# Antibody Fv variants against the rhodanese domain of YibN

The binder, an antibody Fv, covered two helical stretches and the neighbouring loops on the rhodanese domain of YibN, an uncharacterized *Escherichia coli* protein. One helix presented charged side chains, the other small nonpolar ones, and the loops offered a mixture. All structures and binding effects described here were computed and would need to be confirmed by experiment.

Target sequence: NKEDAVVVDLRQRDDFRKGHIAGSINLLPSEIKANNVGELEKHKDKPVIVVDGSGMQCQEPANALTKAGFAQVFVLKEGVAGWAGENLPLVRGK

Starting design: VH: QVQLVQSGAEVKKPGASVKVSCKASGYTFTKYWMNWVRQAPGQGLEWMGEIDPEDGSTYYDEKFQGRVTMTRDTSISTAYMELSRLRSDDTAVYYCARYADGIFTGFEYWGQGTTVTVSS VL: DIQMTQSPSFLSASVGDRVTITCRASQSIEIFVAWYQQKPEKAPKRLIYKASSLQSGVPSRFSGSGSGTEFTLTISSLQPEDFATYYCQQEWYFPLTFGQGTKLEIK

Co-folded model of the target and the binder:
Amino acid sequence: NKEDAVVVDLRQRDDFRKGHIAGSINLLPSEIKANNVGELEKHKDKPVIVVDGSGMQCQEPANALTKAGFAQVFVLKEGVAGWAGENLPLVRGK
Amino acid sequence: QVQLVQSGAEVKKPGASVKVSCKASGYTFTKYWMNWVRQAPGQGLEWMGEIDPEDGSTYYDEKFQGRVTMTRDTSISTAYMELSRLRSDDTAVYYCARYADGIFTGFEYWGQGTTVTVSS
Amino acid sequence: DIQMTQSPSFLSASVGDRVTITCRASQSIEIFVAWYQQKPEKAPKRLIYKASSLQSGVPSRFSGSGSGTEFTLTISSLQPEDFATYYCQQEWYFPLTFGQGTKLEIK
């Protein structure tokens, strides 16, 4: 958040709405696999941080984004669960 | 001093509907999602669903989909749960409940409960 | 849906005993379990959230632990006011789900 990075949250829409890192873009792994990345397309030159619930299933989507031309793709270790467990800020809803 | 105050007990016949109210005070009503949980006599707690009072959006447990409607009136800080086509196994105490501050914090605040009895 | 299974369903114990109640989730819910105490004719009272965080005002004899699929609530020395029914609840996934409860009775 302190850097000009874009956060991509891979979780299902209802879990995303329950609580997510502020400013996150919600994209399903299937959408990334199909190269249907919506507004993320505008951010190919920015660092992209991929998150899921625990950080355990982000590598395949992250690799897909790299192949799609995203220059810097990172995975958030421990995911949204780690973020929430450290009492870092989350927002609800859209 | 958050308070959730529910409407009084109801006795209903099978096939009827019931609408339970939950009036909130002591906090900004639209800032926290409202949850509904029921408990049949001698049984455990059962989550029914929730509503975001800011925009009225809802999520219901599939078990109640099609029979439950959750609404709110922000002008009087009141949430509502309506359950239709009542059956005898809908006899329960119905609670409204709100999260503590933060996310993933559990339900700190509960209404006193509304007993709904469904009998012939 | 995440099934939460508590063990035991009933527990008989004496004042001063150490008791442990377990809760198993059907798949990982990380640390996102809350524990509630409920006395007859009353709404539940939250004891613990995020598996081990004890709310201010809850006696320190209560503690929680666990992650993933297995969680415990421990009462280190039972007091007369602790005889109640206890519920675990996951809040990581929708729909939110509760365990079936553990009734703690006087021996």

Residues are numbered sequentially along each chain, not by an antibody scheme. At the start, heavy Trp33 lay against target Arg17 and Arg92, while CDR-H3 reached Lys18, Gly19, Ala84 and the loop from Leu90 to Arg92. The light chain covered target Val80, Ala81 and Ala84 and extended to Asp14 and Lys18. Each candidate was made from, and compared with, the best design so far, called the baseline.

## 1. Light F94S

Light Phe94 in CDR-L3 rested against target Asp14 and Lys18. With serine in its place, predicted binding improved, and this candidate became the baseline.

Ser94 still touched Asp14 and made a backbone hydrogen bond to target Asp15. Target Arg17 also exchanged a hydrogen bond with heavy Ser57 for a salt bridge with heavy Glu50. A small polar residue probably suited this charged patch better than a bulky hydrophobic ring.

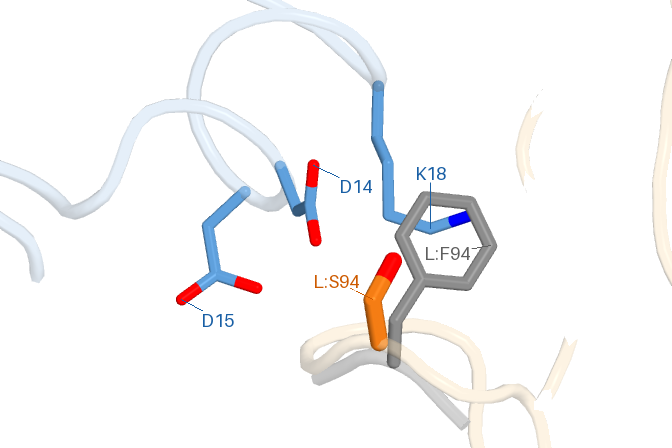
Light F94S, with the old side chain in gray, the new one in orange, and target Asp14, Asp15 and Lys18 in blue. Only one of the repeated predictions is pictured each time, with dashes for its possible hydrogen bonds; the text follows the consensus of the predictions, so the two can differ.

## 2. Heavy W33T

Threonine replaced heavy Trp33 in CDR-H1, which in the baseline contacted target Arg17, Arg92 and Gly93. The predicted effect was negative, so the edit was dropped. Thr33 made no lasting contact with the target, presumably being too short to reach the arginines.

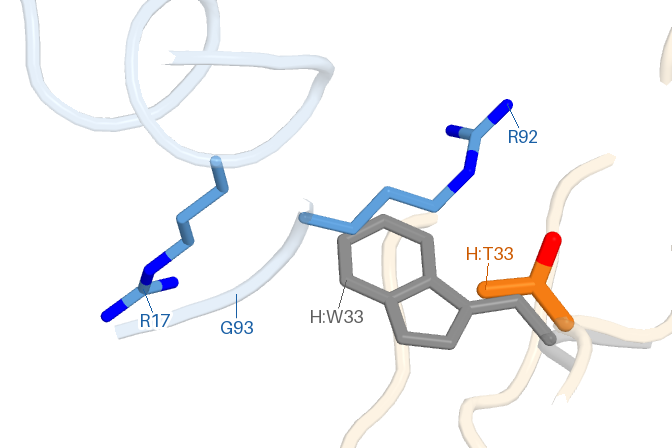
Heavy W33T beside target Arg17, Arg92 and Gly93.

## 3. Heavy W33Y

The same tryptophan, lying against both arginines and Gly93, was next changed to tyrosine. The modelled interaction got weaker, and Trp33 stayed.

Tyr33 touched both arginines and hydrogen-bonded to Arg17, but did not reach Gly93. Together with the threonine result, this suggested that the broad indole surface mattered more than an added polar bond.

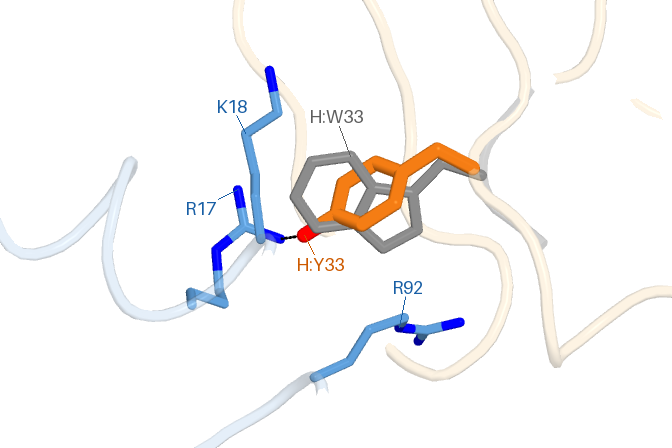
Heavy W33Y near target Arg17, Lys18 and Arg92, with the old binder laid onto the new pose.

## 4. Light L96P

Light Leu96 in CDR-L3, which leaned on target Lys18, became proline. The modelled interaction got stronger, and the edit was carried forward.

Pro96 only grazed Lys18. However, heavy Tyr99 gained a hydrogen bond to that lysine and heavy Phe104 settled against it and Gly19, while heavy Trp33 lost target Gly93. The benefit was probably indirect, with proline shaping the loop or leaving room for CDR-H3 around the lysine.

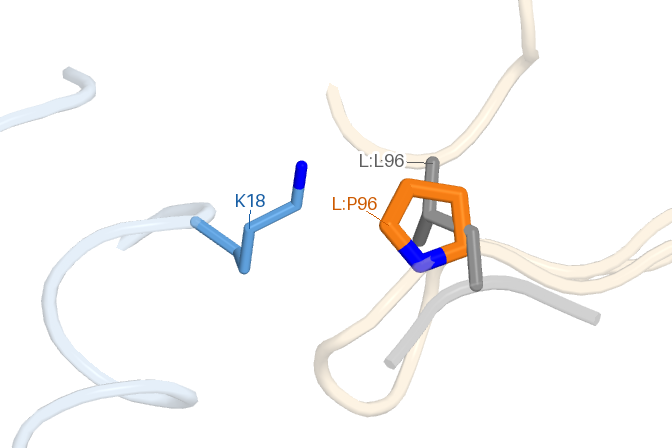
Light L96P next to target Lys18.

## 5. Heavy G102L

Leucine was introduced at heavy Gly102, a CDR-H3 residue in only marginal contact with target Arg92. The predicted effect was positive, making this the new baseline.

Leu102 packed against target Asn87. Heavy Ile103 regained contact with target Gly19 and Val91, and light Lys50 hydrogen-bonded to the backbone of target Gly85. Replacing a flexible glycine may have steadied the loop as well as adding contact surface.

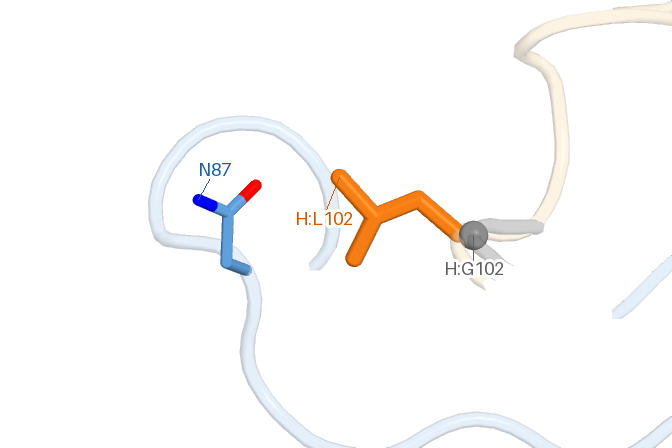
Heavy G102L alongside target Asn87.

## 6. Heavy Y99P

Heavy Tyr99 in CDR-H3 hydrogen-bonded to target Lys18 and lay against Arg92. Changing it to proline left predicted binding essentially unchanged, and the baseline stood.

Pro99 kept the Arg92 contact without the hydrogen bond, and light Glu91 lost a salt bridge to Arg92. These polar bonds may have contributed little overall, as often happens where water competes for them.

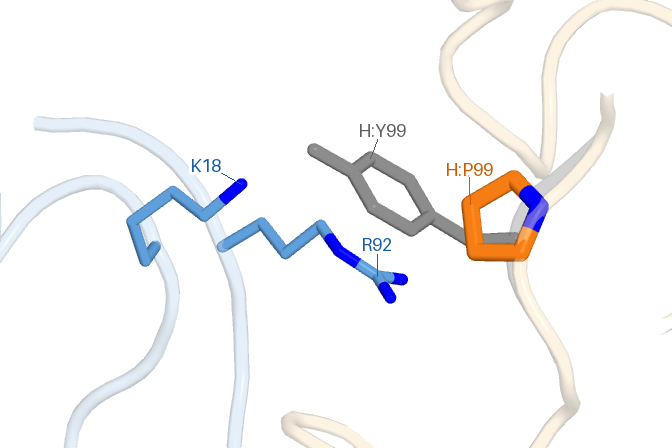
Heavy Y99P with target Lys18 and Arg92.

## 7. Heavy Y99S

Serine then replaced the same tyrosine, removing the ring that reached Lys18 and Arg92. The predicted effect was about neutral, so Tyr99 remained.

Ser99 scarcely met Arg92, and the salt bridge from light Glu91 to that arginine was again lost. Tolerance of two such different replacements implied that Tyr99 was not a major anchor.

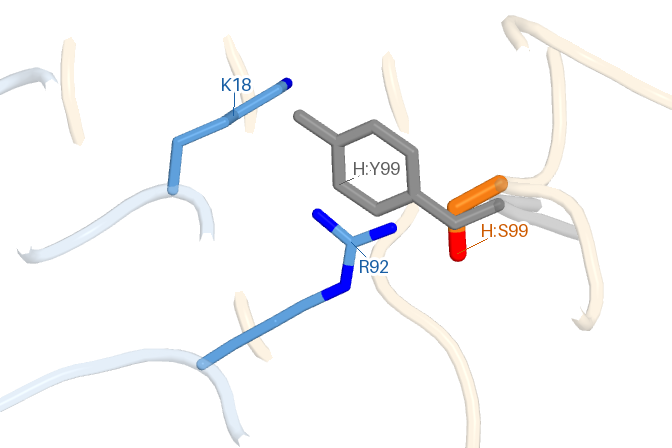
Heavy Y99S near target Lys18 and Arg92.

## 8. Heavy Y59M

Heavy Tyr59 in CDR-H2, by this point resting on target Arg17, was changed to methionine. The modelled interaction was about as strong as before, and the edit was not kept. Met59 touched target Asp14 instead, apparently trading one contact for another of similar worth.

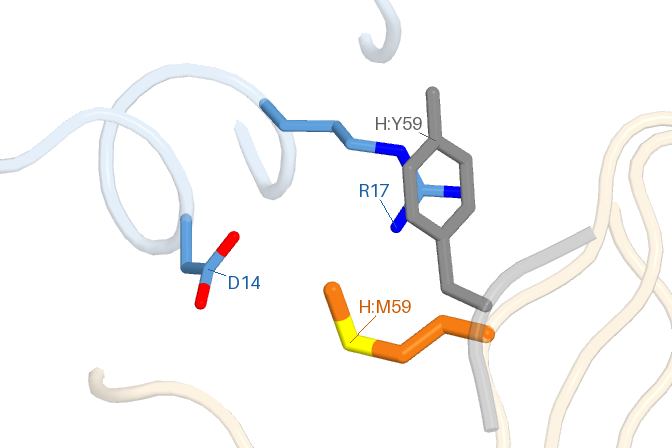
Heavy Y59M beside target Asp14 and Arg17.

## 9. Heavy F104M

Methionine replaced heavy Phe104, the CDR-H3 residue nestled among target Lys18, Gly19, Val80, Ala84 and Leu90. Predicted binding was reduced, and the baseline was retained.

Met104 held only Gly19 and Leu90. Heavy Ile103 lost Gly19 and light Glu91 lost its salt bridge to Lys18, although light Lys50 gained a hydrogen bond to the Ala84 backbone. A slender, flexible chain seemed unable to span both helices as the ring had.

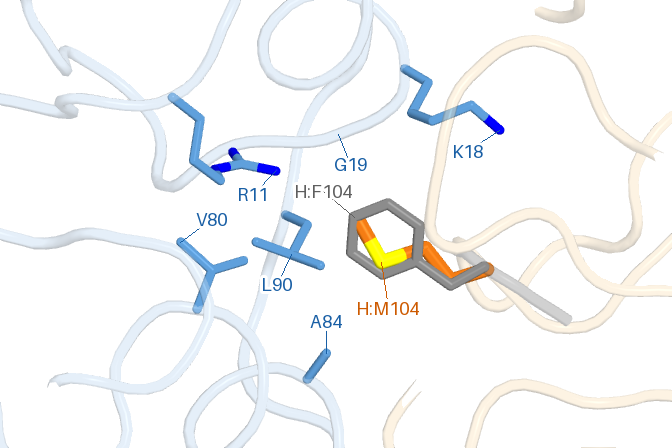
Heavy F104M among target Lys18, Gly19, Val80, Ala84 and Leu90.

## 10. Light F32L

Light Phe32 in CDR-L1 covered target Ala81 and Ala84. With leucine there, the modelled interaction weakened, and the edit was set aside.

Leu32 touched the same alanines, but heavy Phe104 lost target Val80 and Ala84, and heavy Ile103 lost target Gly19. The light-chain ring may therefore have helped hold CDR-H3 against the target.

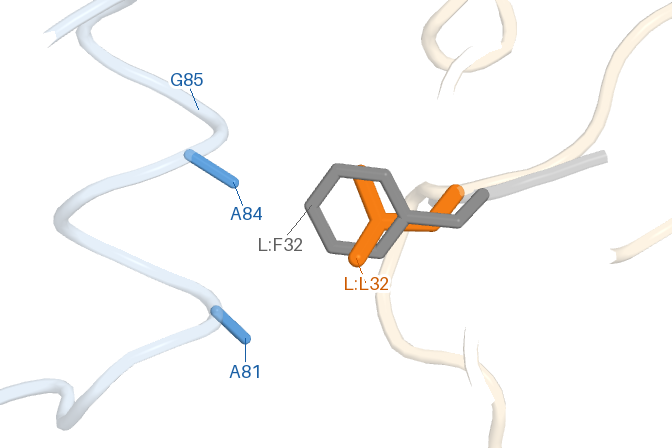
Light F32L with target Ala81, Ala84 and Gly85.

## 11. Light W92M

Light Trp92 in CDR-L3, which spread across target Gly53, Val80 and Ala81, became methionine. The predicted effect was strongly negative, so the tryptophan stayed.

Met92 reached only Ala81. Heavy Phe104 also lost target Gly19 and Leu90, while light Phe32 picked up target Gly85. These small target residues probably formed a shallow surface that a wide, rigid ring covered far better than methionine could.

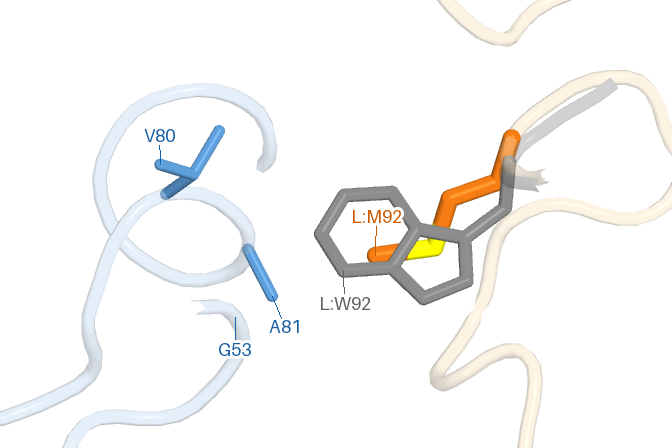
Light W92M against target Gly53, Val80 and Ala81.

## 12. Heavy Y59E

Glutamate took the place of heavy Tyr59, which lay against target Arg17. Predicted binding was roughly unchanged, and the baseline kept its tyrosine.

Glu59 formed a salt bridge with Arg17 but sat close to the similarly charged target Asp14. Heavy Trp33 and Glu50 gained contact with target Lys18, which lost its salt bridge to light Glu91. The gains and penalties plausibly cancelled.

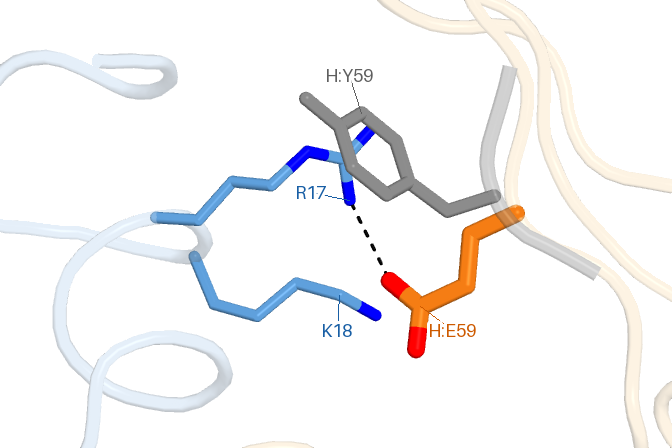
Heavy Y59E near target Arg17 and Lys18.

## 13. Light I29V

Light Ile29 in CDR-L1, which had no persistent target contact, was shortened to valine. The modelled interaction stayed much the same, and the edit was not adopted. Val29 did not engage the target either, consistent with a conservative change outside the contact surface.

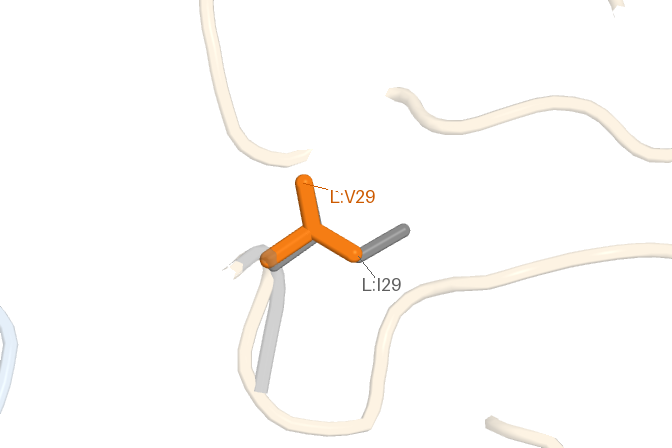
Light I29V, with no target residue close enough to be drawn.

## 14. Heavy I103F

Heavy Ile103 in CDR-H3 contacted target Gly19, Leu90, Val91 and Arg92. Phenylalanine at this position improved predicted binding, and the candidate became the baseline.

Phe103 touched the same residues. Light Glu91 gained a backbone hydrogen bond to target Lys18 and lost its salt bridge to Arg92. The larger ring may have covered the target loop more fully, though the contacts alone did not explain the gain.

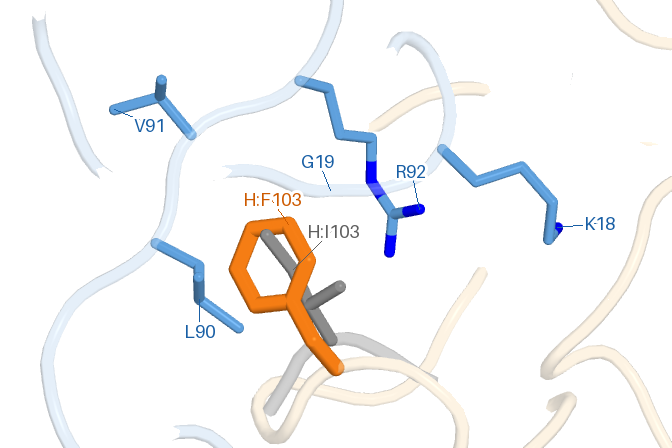
Heavy I103F among target Lys18, Gly19, Leu90, Val91 and Arg92.

## 15. Heavy F104V

Heavy Phe104, still touching target Lys18, Gly19, Val80, Ala84 and Leu90, was changed to valine. The modelled interaction got much weaker, and the edit was discarded.

Val104 lost all those contacts and merely brushed target Arg92. Heavy Phe103 lost target Val91 and Arg92, and light Glu91 lost its backbone hydrogen bond to Lys18. New polar bonds, from heavy Glu50 to Lys18 and from light Ser94 to the backbone of target Asp14, evidently did not compensate. Valine was probably too short for a space that methionine had partly filled.

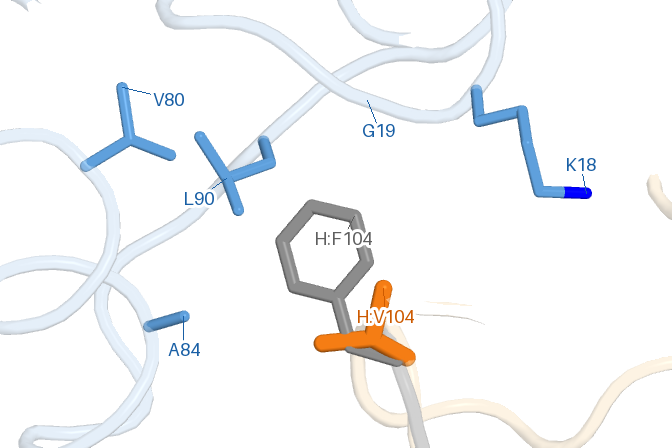
Heavy F104V with target Lys18, Gly19, Val80, Ala84 and Leu90.

## The best design and what the predictions favored

Candidate 14 ranked highest, combining heavy G102L/I103F with light F94S/L96P. Its predicted binding was greatly improved over the start, and its interface was modelled with confidence.

Final design: VH: QVQLVQSGAEVKKPGASVKVSCKASGYTFTKYWMNWVRQAPGQGLEWMGEIDPEDGSTYYDEKFQGRVTMTRDTSISTAYMELSRLRSDDTAVYYCARYADLFFTGFEYWGQGTTVTVSS VL: DIQMTQSPSFLSASVGDRVTITCRASQSIEIFVAWYQQKPEKAPKRLIYKASSLQSGVPSRFSGSGSGTEFTLTISSLQPEDFATYYCQQEWYSPPTFGQGTKLEIK

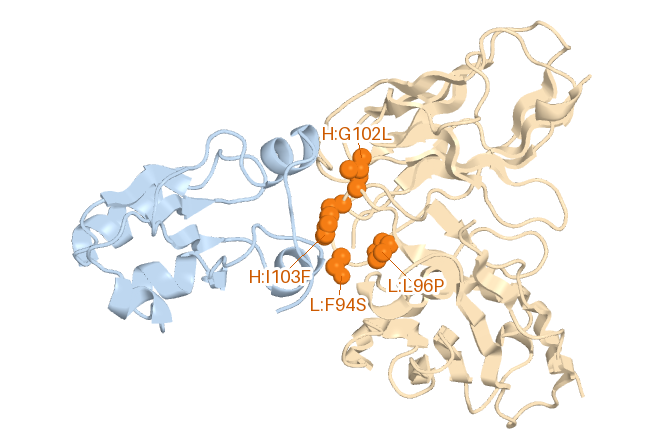
The whole final complex, with the target in pale blue, the binder in pale orange and the side chains that differ from the start as orange spheres.

The predictions favored an interface carried by broad aromatic side chains. The clearest cases were light Trp92, over target Gly53, Val80 and Ala81, and heavy Phe104, between the two helices. Heavy Trp33 against the arginines and light Phe32 over the alanines also outperformed their replacements, and phenylalanine was preferred to isoleucine at heavy 103.

Around those rings, the models preferred leucine to glycine at heavy 102, a compact proline at light 96, and a small polar serine at light 94, beside the target's aspartates. Heavy 59, heavy 99 and light 29 tolerated the edits tried without benefiting from them.

The predictions argued against shrinking the aromatic anchors, even to other hydrophobic residues, and against a bulky ring at light 94. Where an anchor was made smaller, new hydrogen bonds or salt bridges did not restore predicted binding.